# Side-chain replacements in a nanobody against a Paenibacillus immunity protein

The target was immunity protein 50 of a polymorphic toxin system from Paenibacillus, possibly a single domain of it.

Target sequence: MFITEFHFLKVLNKYFEEVSVLETQLEYKEVDSTYIIKLQFKSIQNLNLSCTTDYGIQLSSFEITDISDDGWSDLNYKVNDYETENVKFYCNEIEIISVTRM

Starting nanobody, numbered sequentially: QVQLVESGGGSVQAGGSLRLSCAASGRTSSLNAMAWFRQAPGKERENVAVIILKSGRAYYAESVKGRFTISRDNAKNTVYLQMNSLKPEDTAVYYCAASKTRNLIFLLIGKFDYWGQGTQVTVSS

All structures and effects on binding here were computed, not measured.

## Step 1: F106L

Phe106, in the binder's CDR3, rested against the target's Tyr28. With F106L, the binder was predicted to perform like the starting design, which remained the reference. Leucine only grazed Tyr28, suggesting that close aromatic packing there was dispensable.

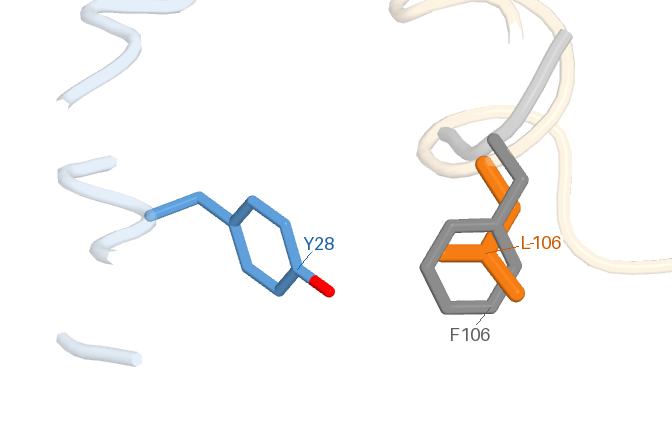
F106L beside Tyr28, with the old side chain in gray, the new one in orange and target residues in blue. Here and below, any dashes link polar atoms that lie close in one sampled model; the discussion ignores those that don't recur across predictions.

## Step 2: K54R

Lys54, in CDR2, brushed the target's Asp69. In the model, K54R seemed not to matter for binding and was dropped. Arginine kept the positive charge but found no lasting partner.

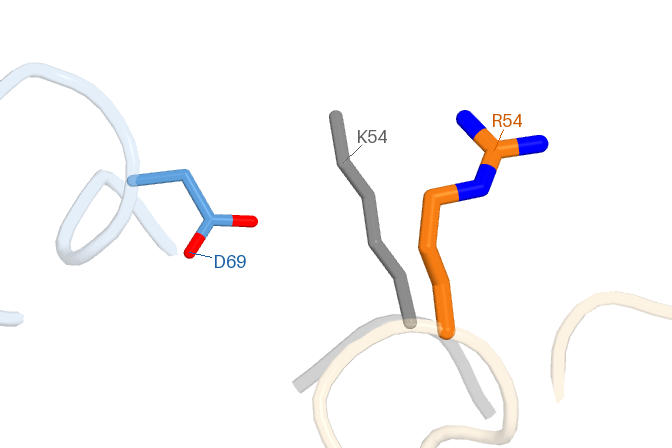
K54R near the target's Asp69.

## Step 3: Y59F, I105V and F112P

The binder's Tyr59 hydrogen-bonded to the target's Tyr77 and packed against it and Ile96. Ile105 lay against the target's Met1, Ile37, Phe62 and Ile64, while Phe112 had no stable contact. Carrying Y59F, I105V and F112P, the binder was expected to attach more firmly, and it became the reference.

Phe59 gave up the hydrogen bond but added the target's Ile94, Val105 let go of Ile64, and Pro112 made no lasting contact. Proline may have stiffened CDR3, but no single replacement could be credited.

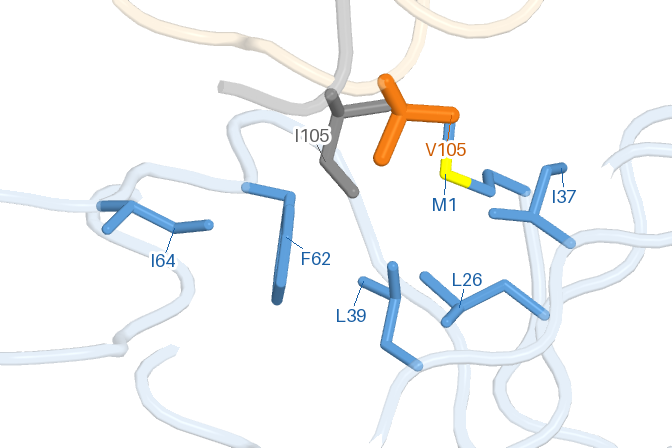
I105V among the target's Met1, Ile37, Phe62 and Ile64.

## Step 4: I52F

Ile52, in CDR2, just reached the target's Asp66. The I52F variant's predicted binding paralleled the reference, which stayed. The ring packed against the target's Ile64, Asp66 and Tyr77, but the binder's Val105 lost Ile37 and its Asn103 lost Phe62, so gains and losses may have canceled.

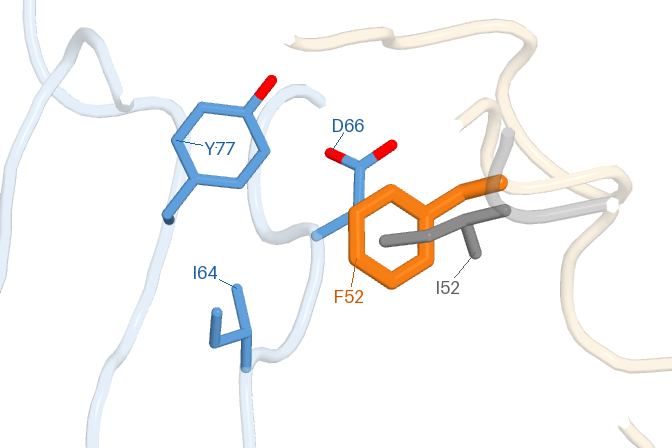
I52F with the target's Ile64, Asp66 and Tyr77.

## Step 5: F59Y

Phe59 sat against the target's Tyr77, Ile94 and Ile96. After F59Y restored the original tyrosine, the modeled interface was plausibly more stable, and this design became the reference.

The binder shifted. Tyr59 now lay along the target's strand from Ile96 to Val99 and hydrogen-bonded to the Val99 backbone, while Lys54 gained a salt bridge to the target's Asp66 and a hydrogen bond to Ser68. The hydroxyl probably helped anchor this pose. Only I105V and F112P now separated the binder from the start, so the same tyrosine had found different partners in a different background.

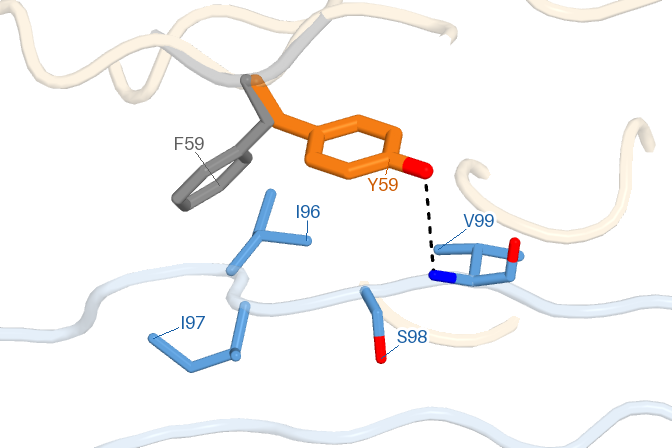
F59Y along the target's Ile96 to Val99, with the old binder laid onto the new pose.

## Step 6: K54Y, T101G and R102Y

Lys54 held the target's Asp66 and Ser68. In CDR3, Thr101 touched the target's Thr65, and Arg102 packed against Glu63 while sharing a backbone hydrogen bond with Ile64. Modeling suggested that the binder lost affinity upon K54Y, T101G and R102Y, so they were discarded.

Tyr54 packed against its partners without the polar bonds, Tyr102 kept Glu63, and the backbone bond passed to Gly101. Removing two positive charges beside acidic residues may have hurt, as may glycine's flexibility.

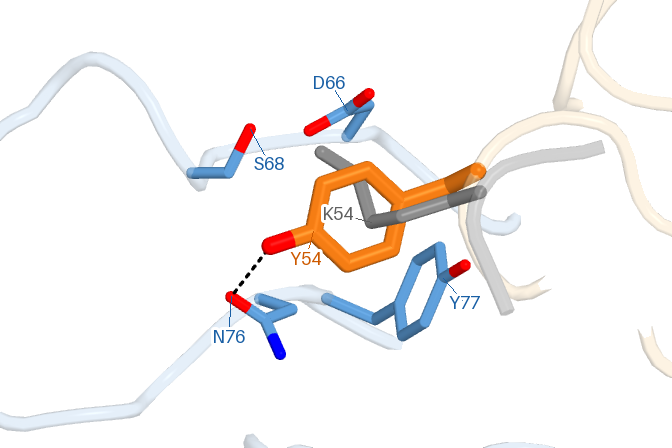
K54Y near the target's Asp66 and Ser68.

## Step 7: L108R

Leu108, in CDR3, nestled against the target's Ile96 and Val99. With L108R, the binder was predicted to fall far short of the reference, which stood. No reliable pose emerged. Arginine probably could not settle on this hydrophobic patch, where its charge would lose water without gaining a partner.

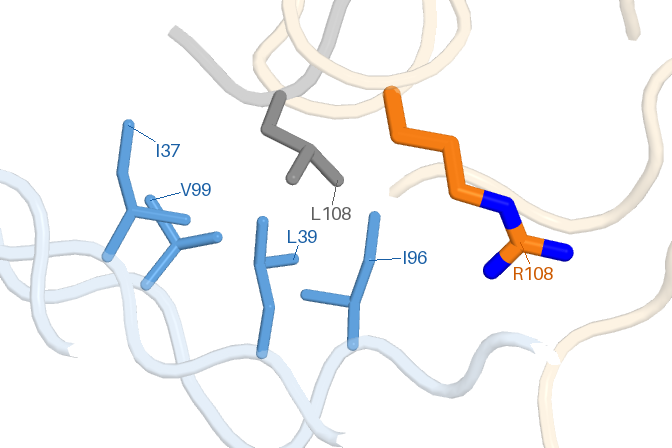
L108R with the target's Ile37, Leu39, Ile96 and Val99.

## Step 8: V105A, F106L and L108F

Val105 touched the target's Met1 and Phe62, Phe106 its Tyr28, and Leu108 its Ile96 and Val99. Together, V105A, F106L and L108F seemed to hurt computed binding badly and were rejected.

The binder moved, leaving Ala105 and Leu106 without stable contacts, while Phe108 met the target's Leu39 and Ile96. F106L alone had been neutral in the starting design, so suspicion fell more on the small alanine or the bulky new ring.

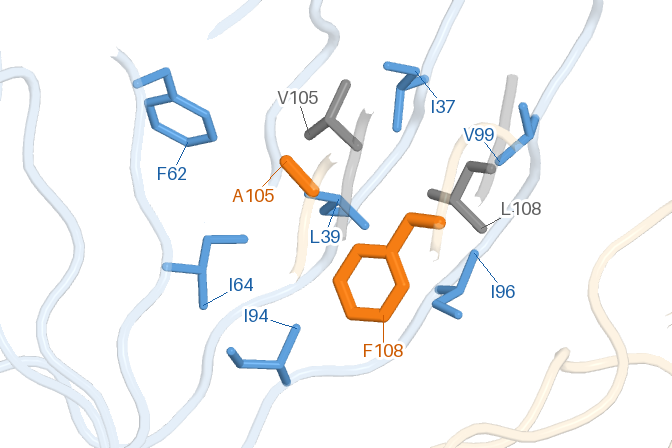
L108F and V105A among the target's Leu39, Phe62, Ile96 and Val99.

## Step 9: V50Y, K54I and T101L

Val50 touched the target's Ile96, Lys54 its Asp66 and Ser68, and Thr101 its Thr65. Carrying V50Y, K54I and T101L, the binder was expected to attach about as firmly, so the reference held.

Tyr50 kept Ile96, Ile54 turned to the target's Tyr77, and Leu101 spread across Ile64, Asp66 and Tyr77. This packing may have offset the loss of Lys54's polar bonds and Tyr59's backbone bond, neither of which appeared indispensable.

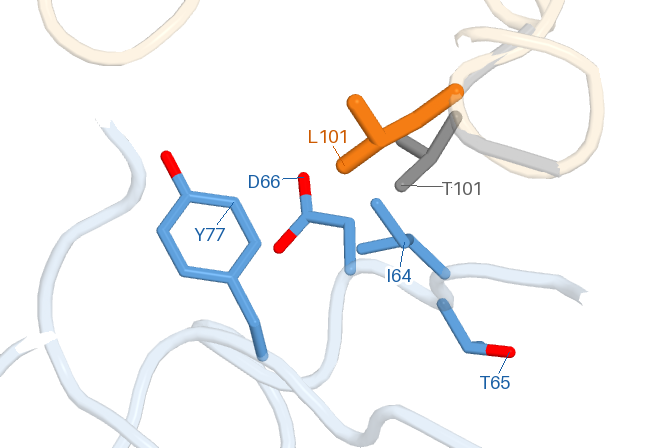
T101L with the target's Ile64, Thr65, Asp66 and Tyr77.

## Step 10: T101I, F106V and L108F

Thr101 lay against the target's Thr65, Phe106 against Tyr28, and Leu108 against Ile96 and Val99. The predicted binding of the variant with T101I, F106V and L108F trailed the reference by a wide margin, and it was set aside.

The model yielded no trustworthy pose. L108F was shared with step 8, hinting that position 108 needed leucine's shape as well as its hydrophobicity, though it was never tested alone.

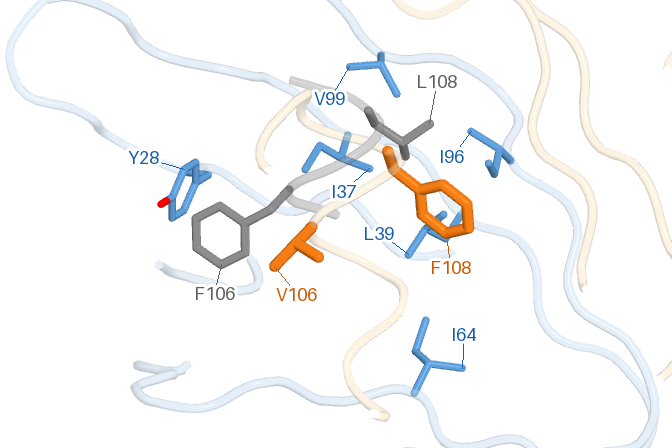
L108F and F106V near the target's Tyr28, Ile96 and Val99.

## Step 11: N32V, T101L and I109M

Asn32, in CDR1, skimmed the target's Tyr77, Thr101 touched Thr65, and Ile109 packed against Tyr28, Tyr35 and Ile37. After N32V, T101L and I109M, the modeled interface was plausibly as stable as before, and none was kept.

Val32 stayed peripheral and Leu101 again packed broadly. Met109 retained isoleucine's partners and added a backbone hydrogen bond to Tyr35, but the binder's Phe106 lost Tyr28. Flexible methionine apparently served as an adequate substitute.

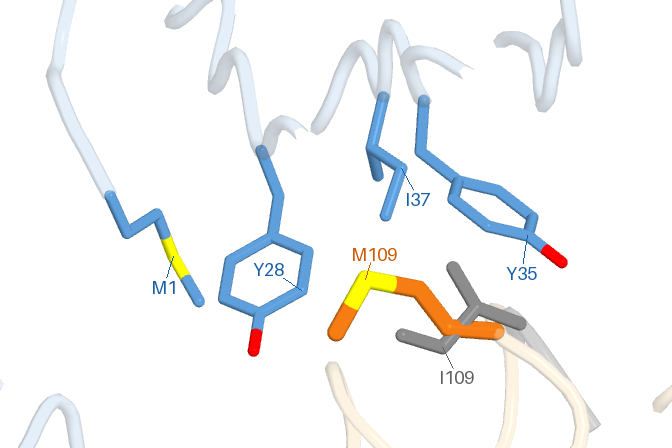
I109M against the target's Tyr28, Tyr35 and Ile37.

## Step 12: K111N

Lys111, in CDR3, formed a salt bridge with the target's Glu30. Modeling suggested that the binder retained its affinity upon K111N, leaving the reference unchanged. Asparagine made no lasting contact, so the bridge was probably worth little, as is common where water competes for the charges.

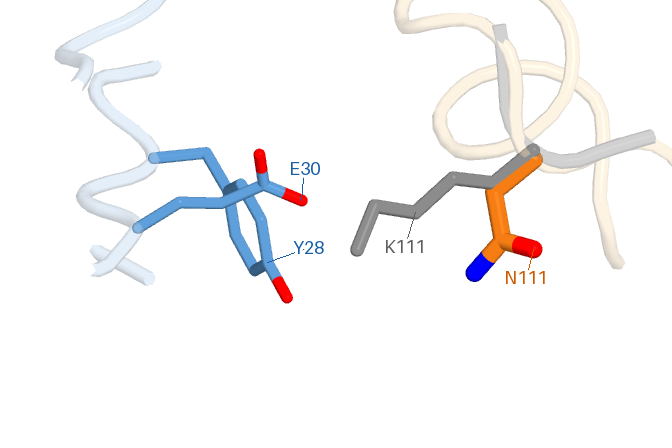
K111N near the target's Tyr28 and Glu30.

## Step 13: R57S

Arg57, in CDR2, formed salt bridges with the target's Glu93 and Glu95 but also sat near its positively charged Lys42. With R57S, the binder was predicted to match the reference, which was retained. Serine only grazed the target's Ile94 and Glu95. Arginine's attraction and repulsion may have roughly balanced.

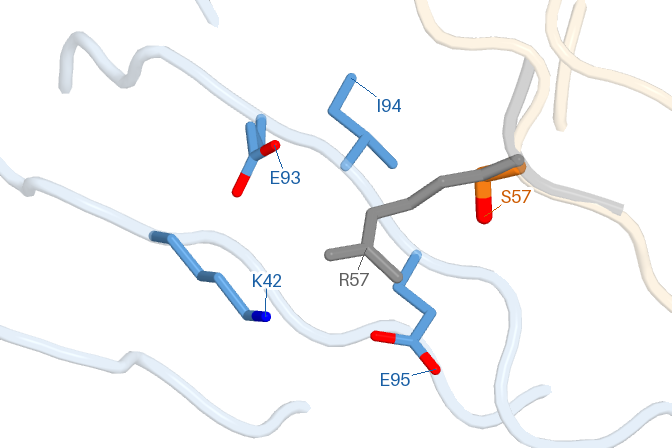
R57S with the target's Lys42, Glu93, Ile94 and Glu95.

## Step 14: R57L

The same Arg57, between the target's two glutamates and Lys42, was replaced again. R57L seemed to help predicted binding and became the reference.

Leucine packed against Glu93 and Glu95, while the binder's Thr101 moved from the target's Thr65 to Tyr77. Like serine, leucine removed the repulsion, but it was also long enough to cover the glutamates' nonpolar stems, which may explain the difference.

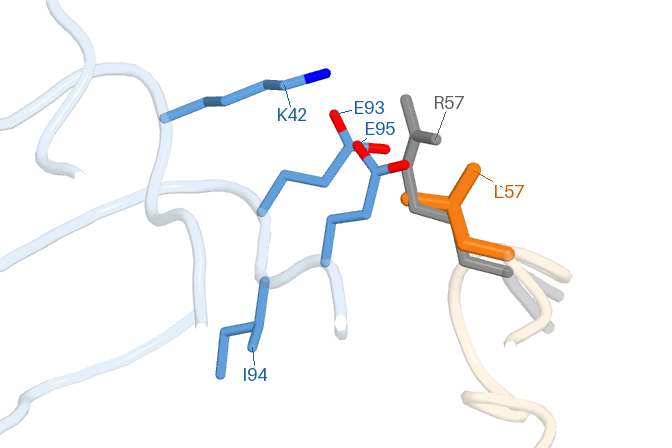
R57L with the target's Lys42, Glu93, Ile94 and Glu95.

## Step 15: A58T

Ala58, in CDR2, had no stable target contact. Carrying A58T, the binder was expected to attach less firmly, so alanine stayed.

Threonine made no contact either, yet the binder's Val50 lost Ile96, Lys54 lost Ser68 and Leu57 lost Glu93. Despite new polar bonds nearby, the branched side chain may have disturbed how CDR2 sat.

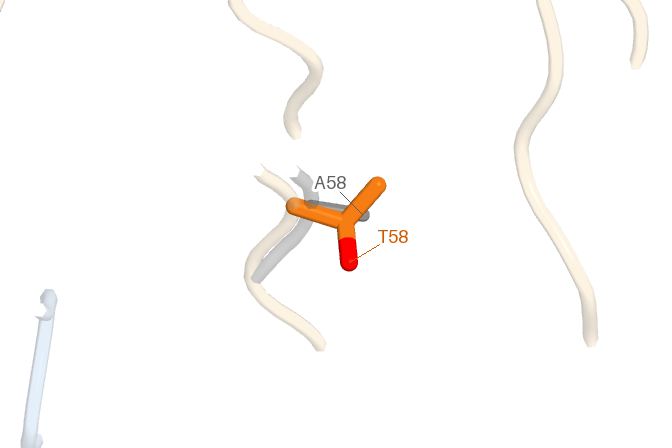
A58T, with the old binder laid onto the new pose and no target residue near enough to draw.

## Step 16: A58T, S99A and V105I

The binder's Ala58 and Ser99 lacked lasting contacts, and Val105 touched the target's Phe62. With A58T, S99A and V105I, predicted binding underperformed the reference, and all were dropped.

Ile105 added the target's Met1 and Leu26, while Thr58 and Ala99 stayed out of contact. The CDR2 losses of step 15 recurred, so A58T alone could account for the decline.

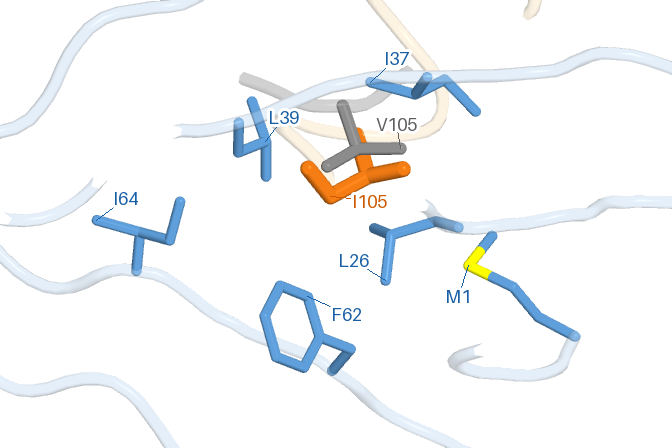
V105I with the target's Met1, Leu26 and Phe62.

## Step 17: S55Y

Ser55, in CDR2, lightly touched the target's Glu93. After S55Y, the modeled interface was plausibly far less stable, and serine was kept.

Tyrosine packed against the target's Thr65 and Asp66, but Lys54 lost its salt bridge, Val50 lost Ile96 and Leu57 lost Glu93. The large ring probably displaced the loop.

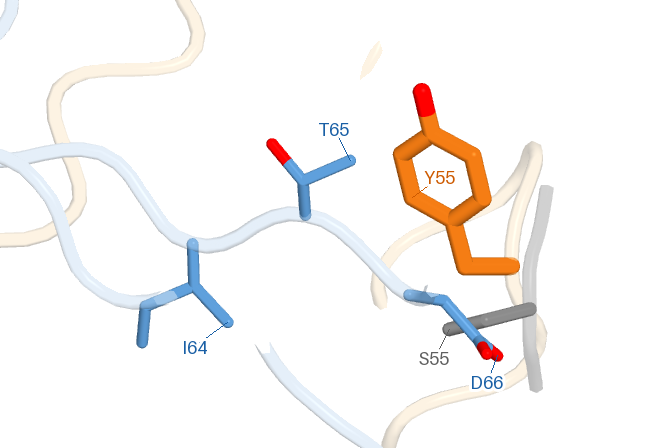
S55Y near the target's Ile64, Thr65 and Asp66, with the old binder laid onto the new pose.

## The resulting design

The best design came from step 14 and carried R57L, I105V and F112P. It was predicted to bind far better than the start, with moderate confidence in its interface.

Final sequence: QVQLVESGGGSVQAGGSLRLSCAASGRTSSLNAMAWFRQAPGKERENVAVIILKSGLAYYAESVKGRFTISRDNAKNTVYLQMNSLKPEDTAVYYCAASKTRNLVFLLIGKPDYWGQGTQVTVSS

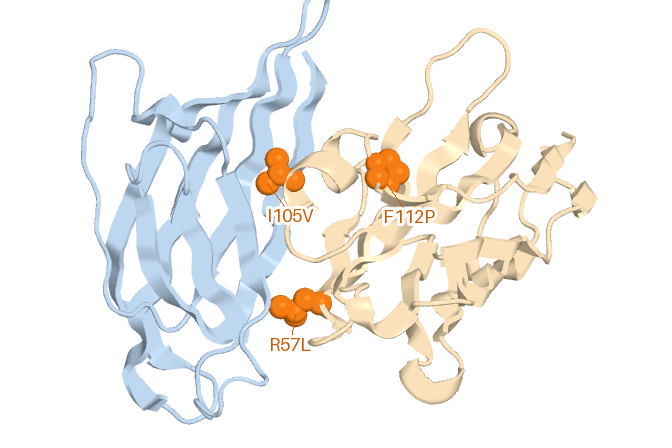
The final complex, with the target in pale blue, the binder in pale orange and side chains differing from the start as orange spheres.

## What this target wants from a binder

The predictions favored hydrophobic CDR3 side chains against the target's strands. Leu108 on the target's Ile96 and Val99 looked the most sensitive, supported by Leu104 on Ile64, Val105 on Phe62, and isoleucine or methionine at 109 on Tyr28, Tyr35 and Ile37.

In CDR2, they favored tyrosine at 59, reaching the target's Val99 backbone, and leucine at 57, covering Glu93 and Glu95. Salt bridges from binder positions 54, 57 and 111 appeared replaceable, and added packing at 52 or 101 brought no clear gain.

They argued against arginine at 108, a large ring at 55 and threonine at 58. Phenylalanine at 108 also looked risky, especially alongside smaller residues at 105 or 106.